# Minibinder interactions with a RelE family toxin

The target is a type II toxin-antitoxin system RelE family toxin from Verrucomicrobiaceae.

Target sequence: MRSIVFHRRAAKYLSRMPRERAIQVRDALREVAGLANIADHPDIKPMSGNLTGWSRLRVGSYRAILTVIEIDNVLYVDALGPRGDIYKG

Starting binder sequence: EDEKEFYKFILSIFVDEETAEKFVKALKKKSPEEAQEAFKEVGDVLDKTEDEDEEKEKELLVKAIEKFIKENQ

In silico complex, binder last:
């Protein structure tokens, strides 16, 4: 199981979310962190263009931008935000 | 119980787990509303620092948590 590491902007966003929604995000991130291949998660989609190598995780009306850092066994969460505002893709 | 685990999870991103656990233990007798207000108050220090200044952010948050614990002994 991978460790979950947050960019500070994603961590700060998570700290301000409504508690119920933040718990849903936490649980979804833990599900993804437990996968050998995160693309197997039904709510993960790869990103394209300049963001190739990143993935988008859907949690209700929120999206997390994340990638795997294999050398450190880390799921790195770069950004978290509402559907309309997070890296339009 | 879920509330305490949630606050510990969030704070552990910014401070060591021991400090986050101390905060959660200090919430033991607080109502859910009091706990949410306490969490918001300590978290407000995050708005006062630049995102790049991780060490200062951690220092301020530890101080805010320690102040809360001292005031609620």
């Amino acid at each position: 199981m991978r460790s979950i590491v947050f960019h500070r902007r994603a961590a700060k966003y998570l700290s301000r979310m409504p508690r119920e929604r933040a718990i849903q995000v936490r649980d979804a991130l833990r599900e993804v962190a437990g996968l050998a291949n995160i693309a197997d998660h039904p709510d993960i989609k790869p990103m394209s263009g300049n963001l190739t190598g990143w993935s988008r995780l859907r949690v209700g009306s929120y999206r997390a931008i994340l990638t795997v850092i294999e050398i450190d066994n880390v799921l790195y969460v770069d950004a978290l935000g509402p559907r309309g505002d997070i890296y339009k893709g | 119980e879920d509330e305490k685990e949630f606050y510990k999870f969030i704070l552990s991103i910014f401070v060591d787990e021991e400090t986050a656990e101390k905060f959660v233990k200090a919430l033991k007798k607080k109502s859910p509303e009091e706990a949410q207000e306490a969490f918001k108050e300590v978290g407000d220090v995050l708005d006062k620092t630049e995102d790049e200044d991780e060490e200062k952010e951690k220092e301020l948050l530890v101080k805010a948590i320690e102040k809360f614990i001292k005031e609620n002994q």

All structures and binding outcomes described here are predicted by computation, and none has been measured.

## Binder helices 2 and 4

Ala26Val, in helix 2 of the binder, is predicted to be neutral. Neither side chain makes steady contact with the target, which probably explains why the extra bulk matters little. The starting design remains the template, the best design so far and the parent of each new mutant.

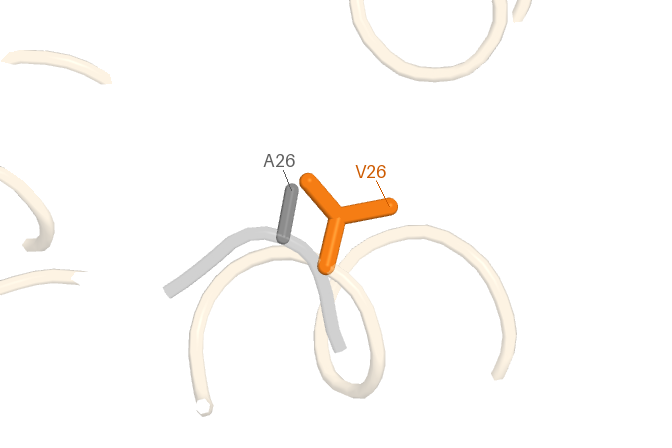
Ala26Val, with no target residue near enough to draw; close-ups show the old side chain in gray, the new one in orange and target residues in blue. In every panel, a dashed line is a polar contact in that particular model; only those that persist from model to model count as bonds in the text.

Glu57Tyr, in helix 4, is computed to be unfavorable. The glutamate forms salt bridges with target Arg8 and Lys12, whereas the mutant cannot be placed reliably on the target. An uncharged ring is presumably a poor replacement for a carboxylate between these basic side chains.

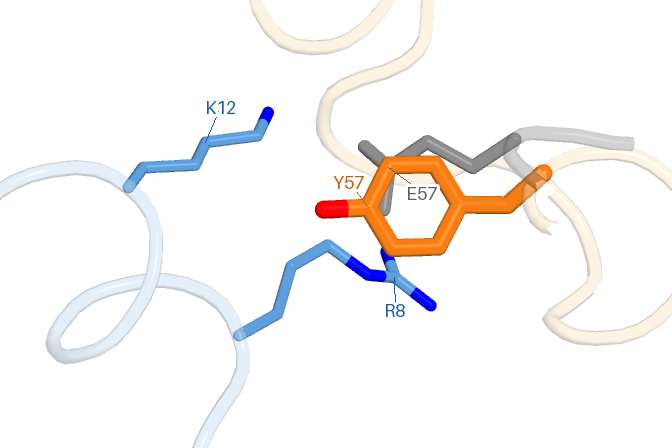
Glu57Tyr beside target Arg8 and Lys12.

## Helix 3 and the surrounding contacts

With Gln36His and Asp47Glu, both in helix 3, predicted affinity increases greatly. Gln36 has no lasting target contact, but His36 hydrogen-bonds to the backbone of target Met17 and Arg19 and rests against Pro18 and Arg19. Glu47 retains the aspartate's salt bridge to target Arg16 and also packs against it.

The binder shifts as well. Its Asp2 pairs with target Arg26 and Arg30 as Glu5 releases Arg30, and its Phe6 leaves target Arg19 and Ala22 for Leu14. The gain cannot be assigned to either substitution alone, and the double mutant becomes the template.

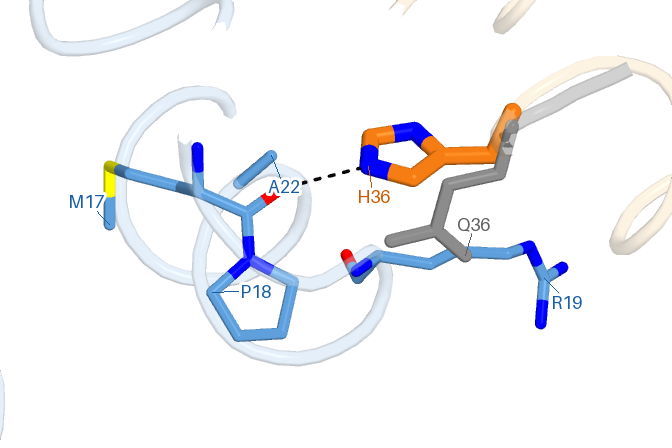
Gln36His near target Met17, Pro18, Arg19 and Ala22, with the old binder superposed on the new pose.

Ile10Tyr, in helix 1, is predicted to be severely damaging. The isoleucine sits against target Phe6 and Leu14, and no credible binding mode emerges with tyrosine. This hydrophobic patch may have too little room for a large ring with a polar tip.

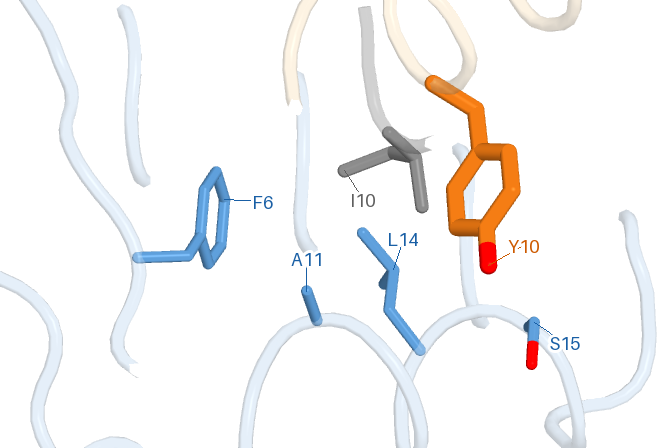
Ile10Tyr with target Phe6, Ala11, Leu14 and Ser15.

Combining Glu33Asp in helix 3 with Glu54Ala in helix 4 is computed to be highly unfavorable. In the template, Glu33 lies against target Arg19 and Glu54 against Arg8, while the mutant's placement is uncertain. Shortening either side chain, or removing the charge at position 54, could be responsible.

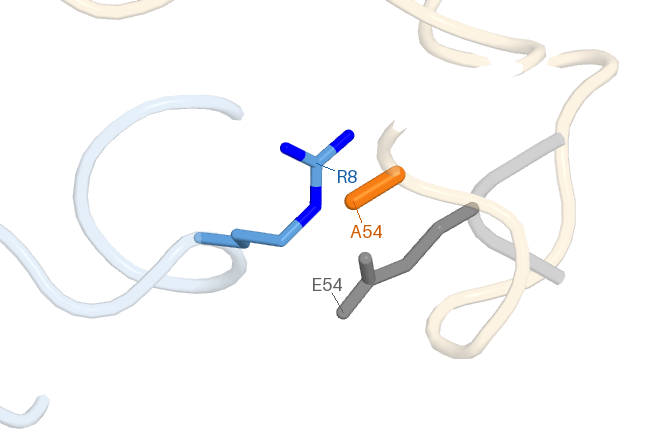
Glu54Ala beside target Arg8.

Thr49Val, in the loop after helix 3, is predicted to be beneficial. The threonine only grazes target Lys12, whereas the valine forms a backbone hydrogen bond with it. Since a valine side chain cannot hydrogen-bond, the effect is probably indirect, perhaps a small repositioning of the loop. Val49 joins the template.

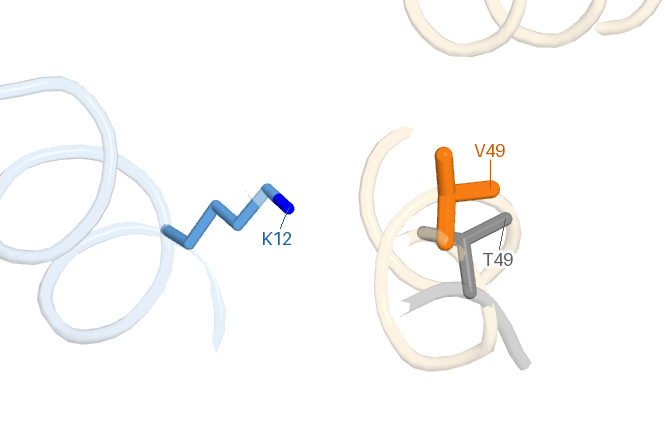
Thr49Val beside target Lys12.

With Glu3Gln in helix 1 and Lys40Phe in helix 3, predicted affinity decreases sharply. In the template, Glu3 forms a salt bridge with target Arg19 and touches Ile23, and Lys40 lies against target Met17. The mutant yields no dependable complex, which could reflect the lost acid, the rigid ring or both.

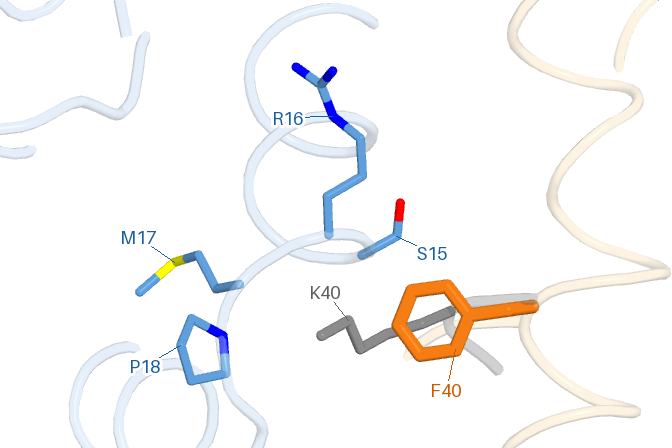
Lys40Phe with target Ser15, Arg16, Met17 and Pro18.

## The face of helix 1 and binder position 40

Phe14Asp, in helix 1, is predicted to be strongly deleterious. The ring covers target Arg8, Ala11 and Lys12, and with aspartate the binder finds no well-defined position. Despite the nearby positive charges, this site appears to need a nonpolar surface against the alanine and the aliphatic stems of its basic neighbors.

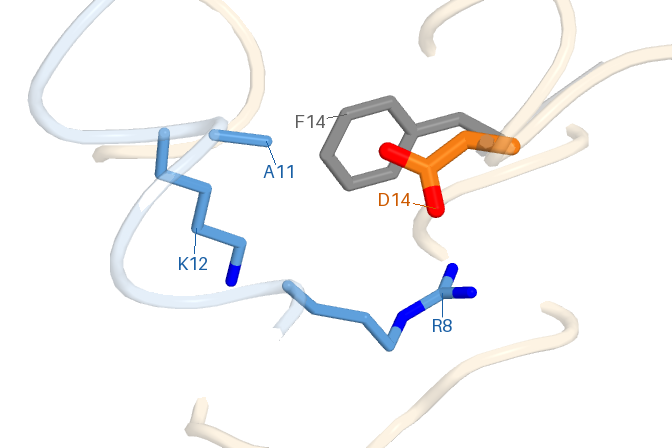
Phe14Asp superposed on the earlier pose, with target Arg8, Ala11 and Lys12.

Ile13Leu, also in helix 1, is computed to be very unfavorable. Ile13 contacts target Phe6 and makes a backbone hydrogen bond with Arg8. Leu13 touches target Phe6 and Ala11 but lacks that bond, and the binder shifts: its own Phe6 moves onto target Arg19, Ala22 and Ile23, its Asp2 loses Arg26 and Arg30, and its Glu3 leaves Ile23. As the two side chains are isomers, the position of the branch seems to matter.

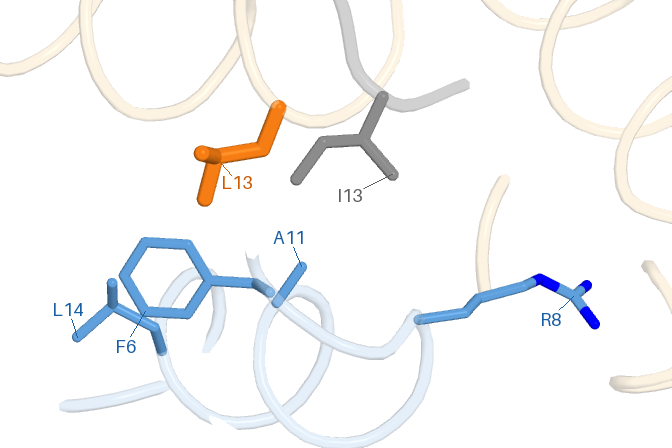
Ile13Leu with target Phe6, Arg8, Ala11 and Leu14.

The helix 1 pair Phe6Leu and Phe9Tyr is predicted to be highly damaging. Leu6 still touches target Arg26 but no longer reaches Leu14. Tyr9 stays against target Phe6 and adds a hydrogen bond to its backbone, while binder Ile10 gains target Ala11. These additions may not offset the lost hydrophobic packing, although neither substitution is examined separately.

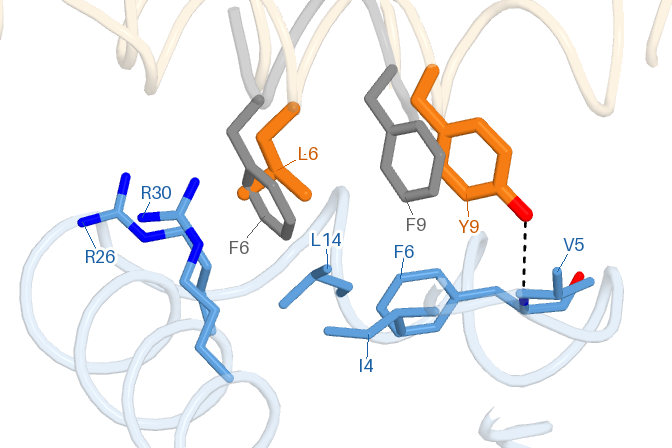
Phe6Leu and Phe9Tyr with target Ile4, Val5, Phe6, Leu14, Arg26 and Arg30.

When Lys40Asn is introduced alone, predicted affinity decreases steeply. The lysine packs against target Met17, and the mutant has no trustworthy docked structure. Given the earlier mutant containing Phe40, a long, flexible side chain may be what suits this position.

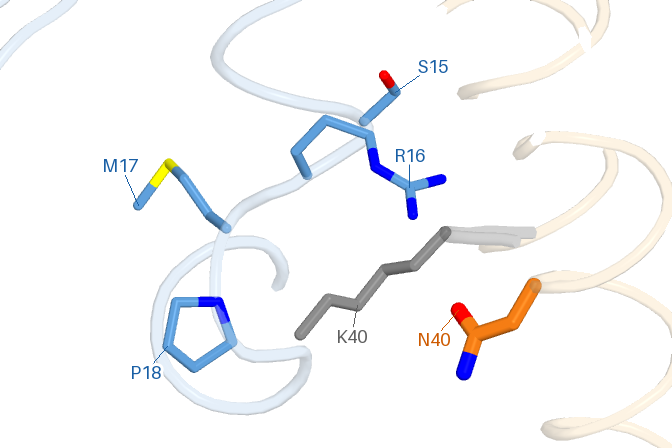
Lys40Asn with target Ser15, Arg16, Met17 and Pro18.

Phe6His in the binder is predicted to be strongly deleterious. The phenylalanine spans target Leu14 and Arg26, whereas histidine leaves the binding mode unresolved. A smaller, more polar ring probably cannot supply the same hydrophobic contact.

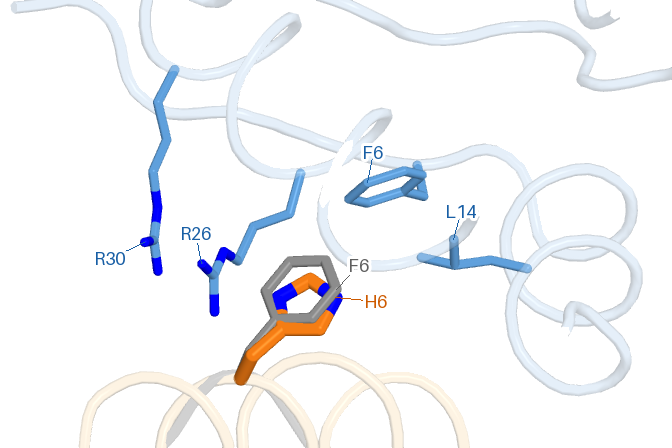
Phe6His superposed on the earlier pose, with target Phe6, Leu14, Arg26 and Arg30.

Phe14Trp is computed to be unfavorable. Tryptophan covers the same target residues, Arg8, Ala11 and Lys12, but the surrounding contacts rearrange. Binder Ile13 loses its backbone hydrogen bond with Arg8 and Glu57 stops packing on Lys12, while Leu46 gains a backbone hydrogen bond with Lys12 and Glu54 a salt bridge to Arg8. The larger ring may crowd its neighbors, though it is less costly than aspartate.

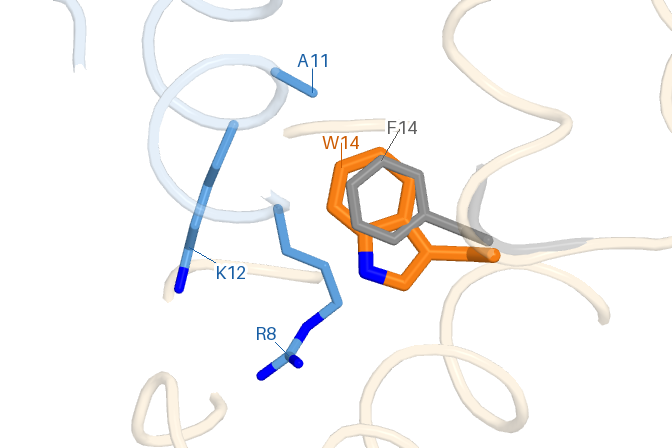
Phe14Trp with target Arg8, Ala11 and Lys12.

For Glu3Asp, predicted affinity decreases. The aspartate keeps the salt bridge to target Arg19 and adds another to Arg26, but gives up the contact with Ile23. The glutamate's length may therefore be worth more than further charge pairing.

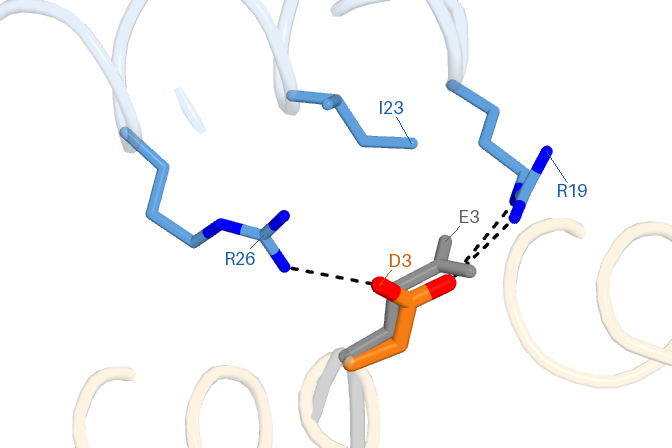
Glu3Asp with target Arg19, Ile23 and Arg26.

Phe6Val together with Ile10Met is predicted to be severely damaging. In the template, both binder residues press on target Leu14, with position 6 also meeting Arg26 and position 10 meeting target Phe6. The mutant cannot be docked with confidence. This agrees with the other losses at these positions, without showing which substitution dominates. The template remains the Val49 mutant.

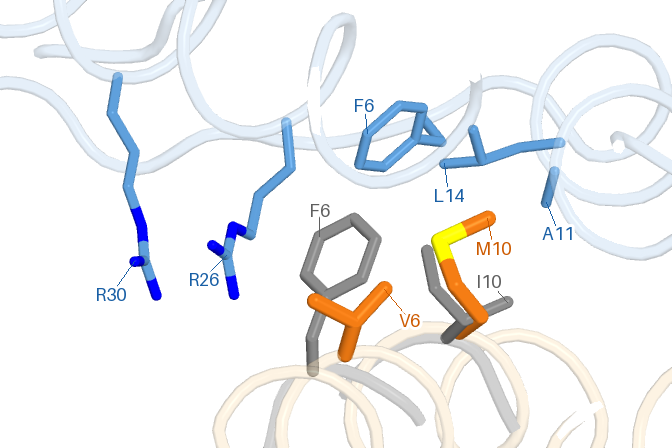
Phe6Val and Ile10Met with target Phe6, Ala11, Leu14, Arg26 and Arg30.

## The target surface from Ile4 to Arg16

Glu47Tyr, in helix 3, is predicted to be advantageous. The salt bridge to target Arg16 disappears, but the tyrosine packs against Lys12 and Arg16 and hydrogen-bonds to the backbone of target Lys12 and Tyr13. Binder Lys40 gains contact with Arg16 and Glu54 pairs with Arg8, while Val49 loses its hydrogen bond. A ring lying along basic side chains, with a hydroxyl able to reach the backbone, apparently outweighs the lost charge. This mutant becomes the template.

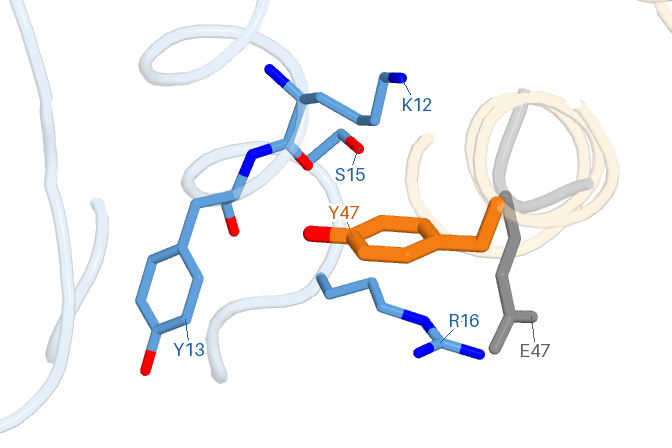
Glu47Tyr with target Lys12, Tyr13, Ser15 and Arg16.

Phe9Leu with Ile13Thr, in helix 1, is computed to be favorable. Leu9 keeps target Phe6 and also reaches Ile4. Thr13 retains the packing and backbone hydrogen bond with target Arg8, and exchanges Phe6 for Ala11. Binder Ile10 also gains Ala11 and Glu54 a backbone hydrogen bond with Arg8, while Tyr47 loses its bond to Tyr13. Threonine shares the β-branch of isoleucine, which may explain the contrast with Leu13, but the gain belongs to the pair. Both substitutions are retained.

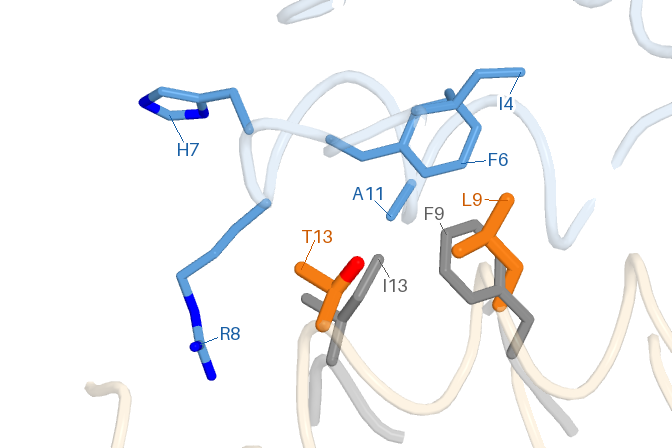
Phe9Leu and Ile13Thr with target Ile4, Phe6, His7, Arg8 and Ala11.

## The interface as a whole

The best design carries Phe9Leu, Ile13Thr, Gln36His, Asp47Tyr (by way of glutamate) and Thr49Val. Its interface is modelled with confidence, and its predicted binding is far better than that of the starting design.

Final binder sequence: EDEKEFYKLILSTFVDEETAEKFVKALKKKSPEEAHEAFKEVGDVLYKVEDEDEEKEKELLVKAIEKFIKENQ

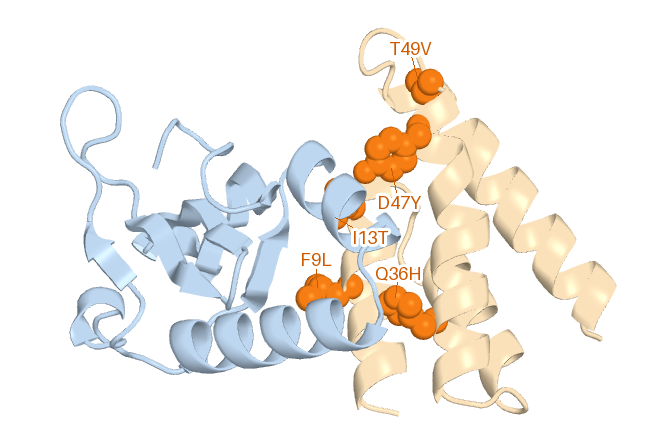
The final complex, with the target in pale blue, the binder in pale orange and side chains that differ from the start as orange spheres.

The predictions favor a closely fitted nonpolar face on helix 1. Binder Phe6 and Ile10 cover target Leu14, and Phe14 lies across target Arg8, Ala11 and Lys12. Leu9, against target Ile4 and Phe6, is favored in combination with Thr13, whose position seems to prefer a β-branched residue.

Around this face, the models place acids opposite the target's basic residues: binder Asp2 with Arg26 and Arg30, Glu3 and Glu33 with Arg19, Asp44 with Arg16, Glu54 near Arg8, and Glu57 with Arg8 and Lys12. On helix 3 they favor polar rings that reach the target backbone, namely Tyr47 and His36 (the latter assessed only within a pair), along with a long lysine at position 40 and valine at loop position 49.

The changes to avoid, by these predictions, are smaller or more polar residues at binder positions 6 and 14, bulkier rings at 10 and 14, leucine at 13, shortening at 3 or 40, and replacing the acid at 57 with tyrosine.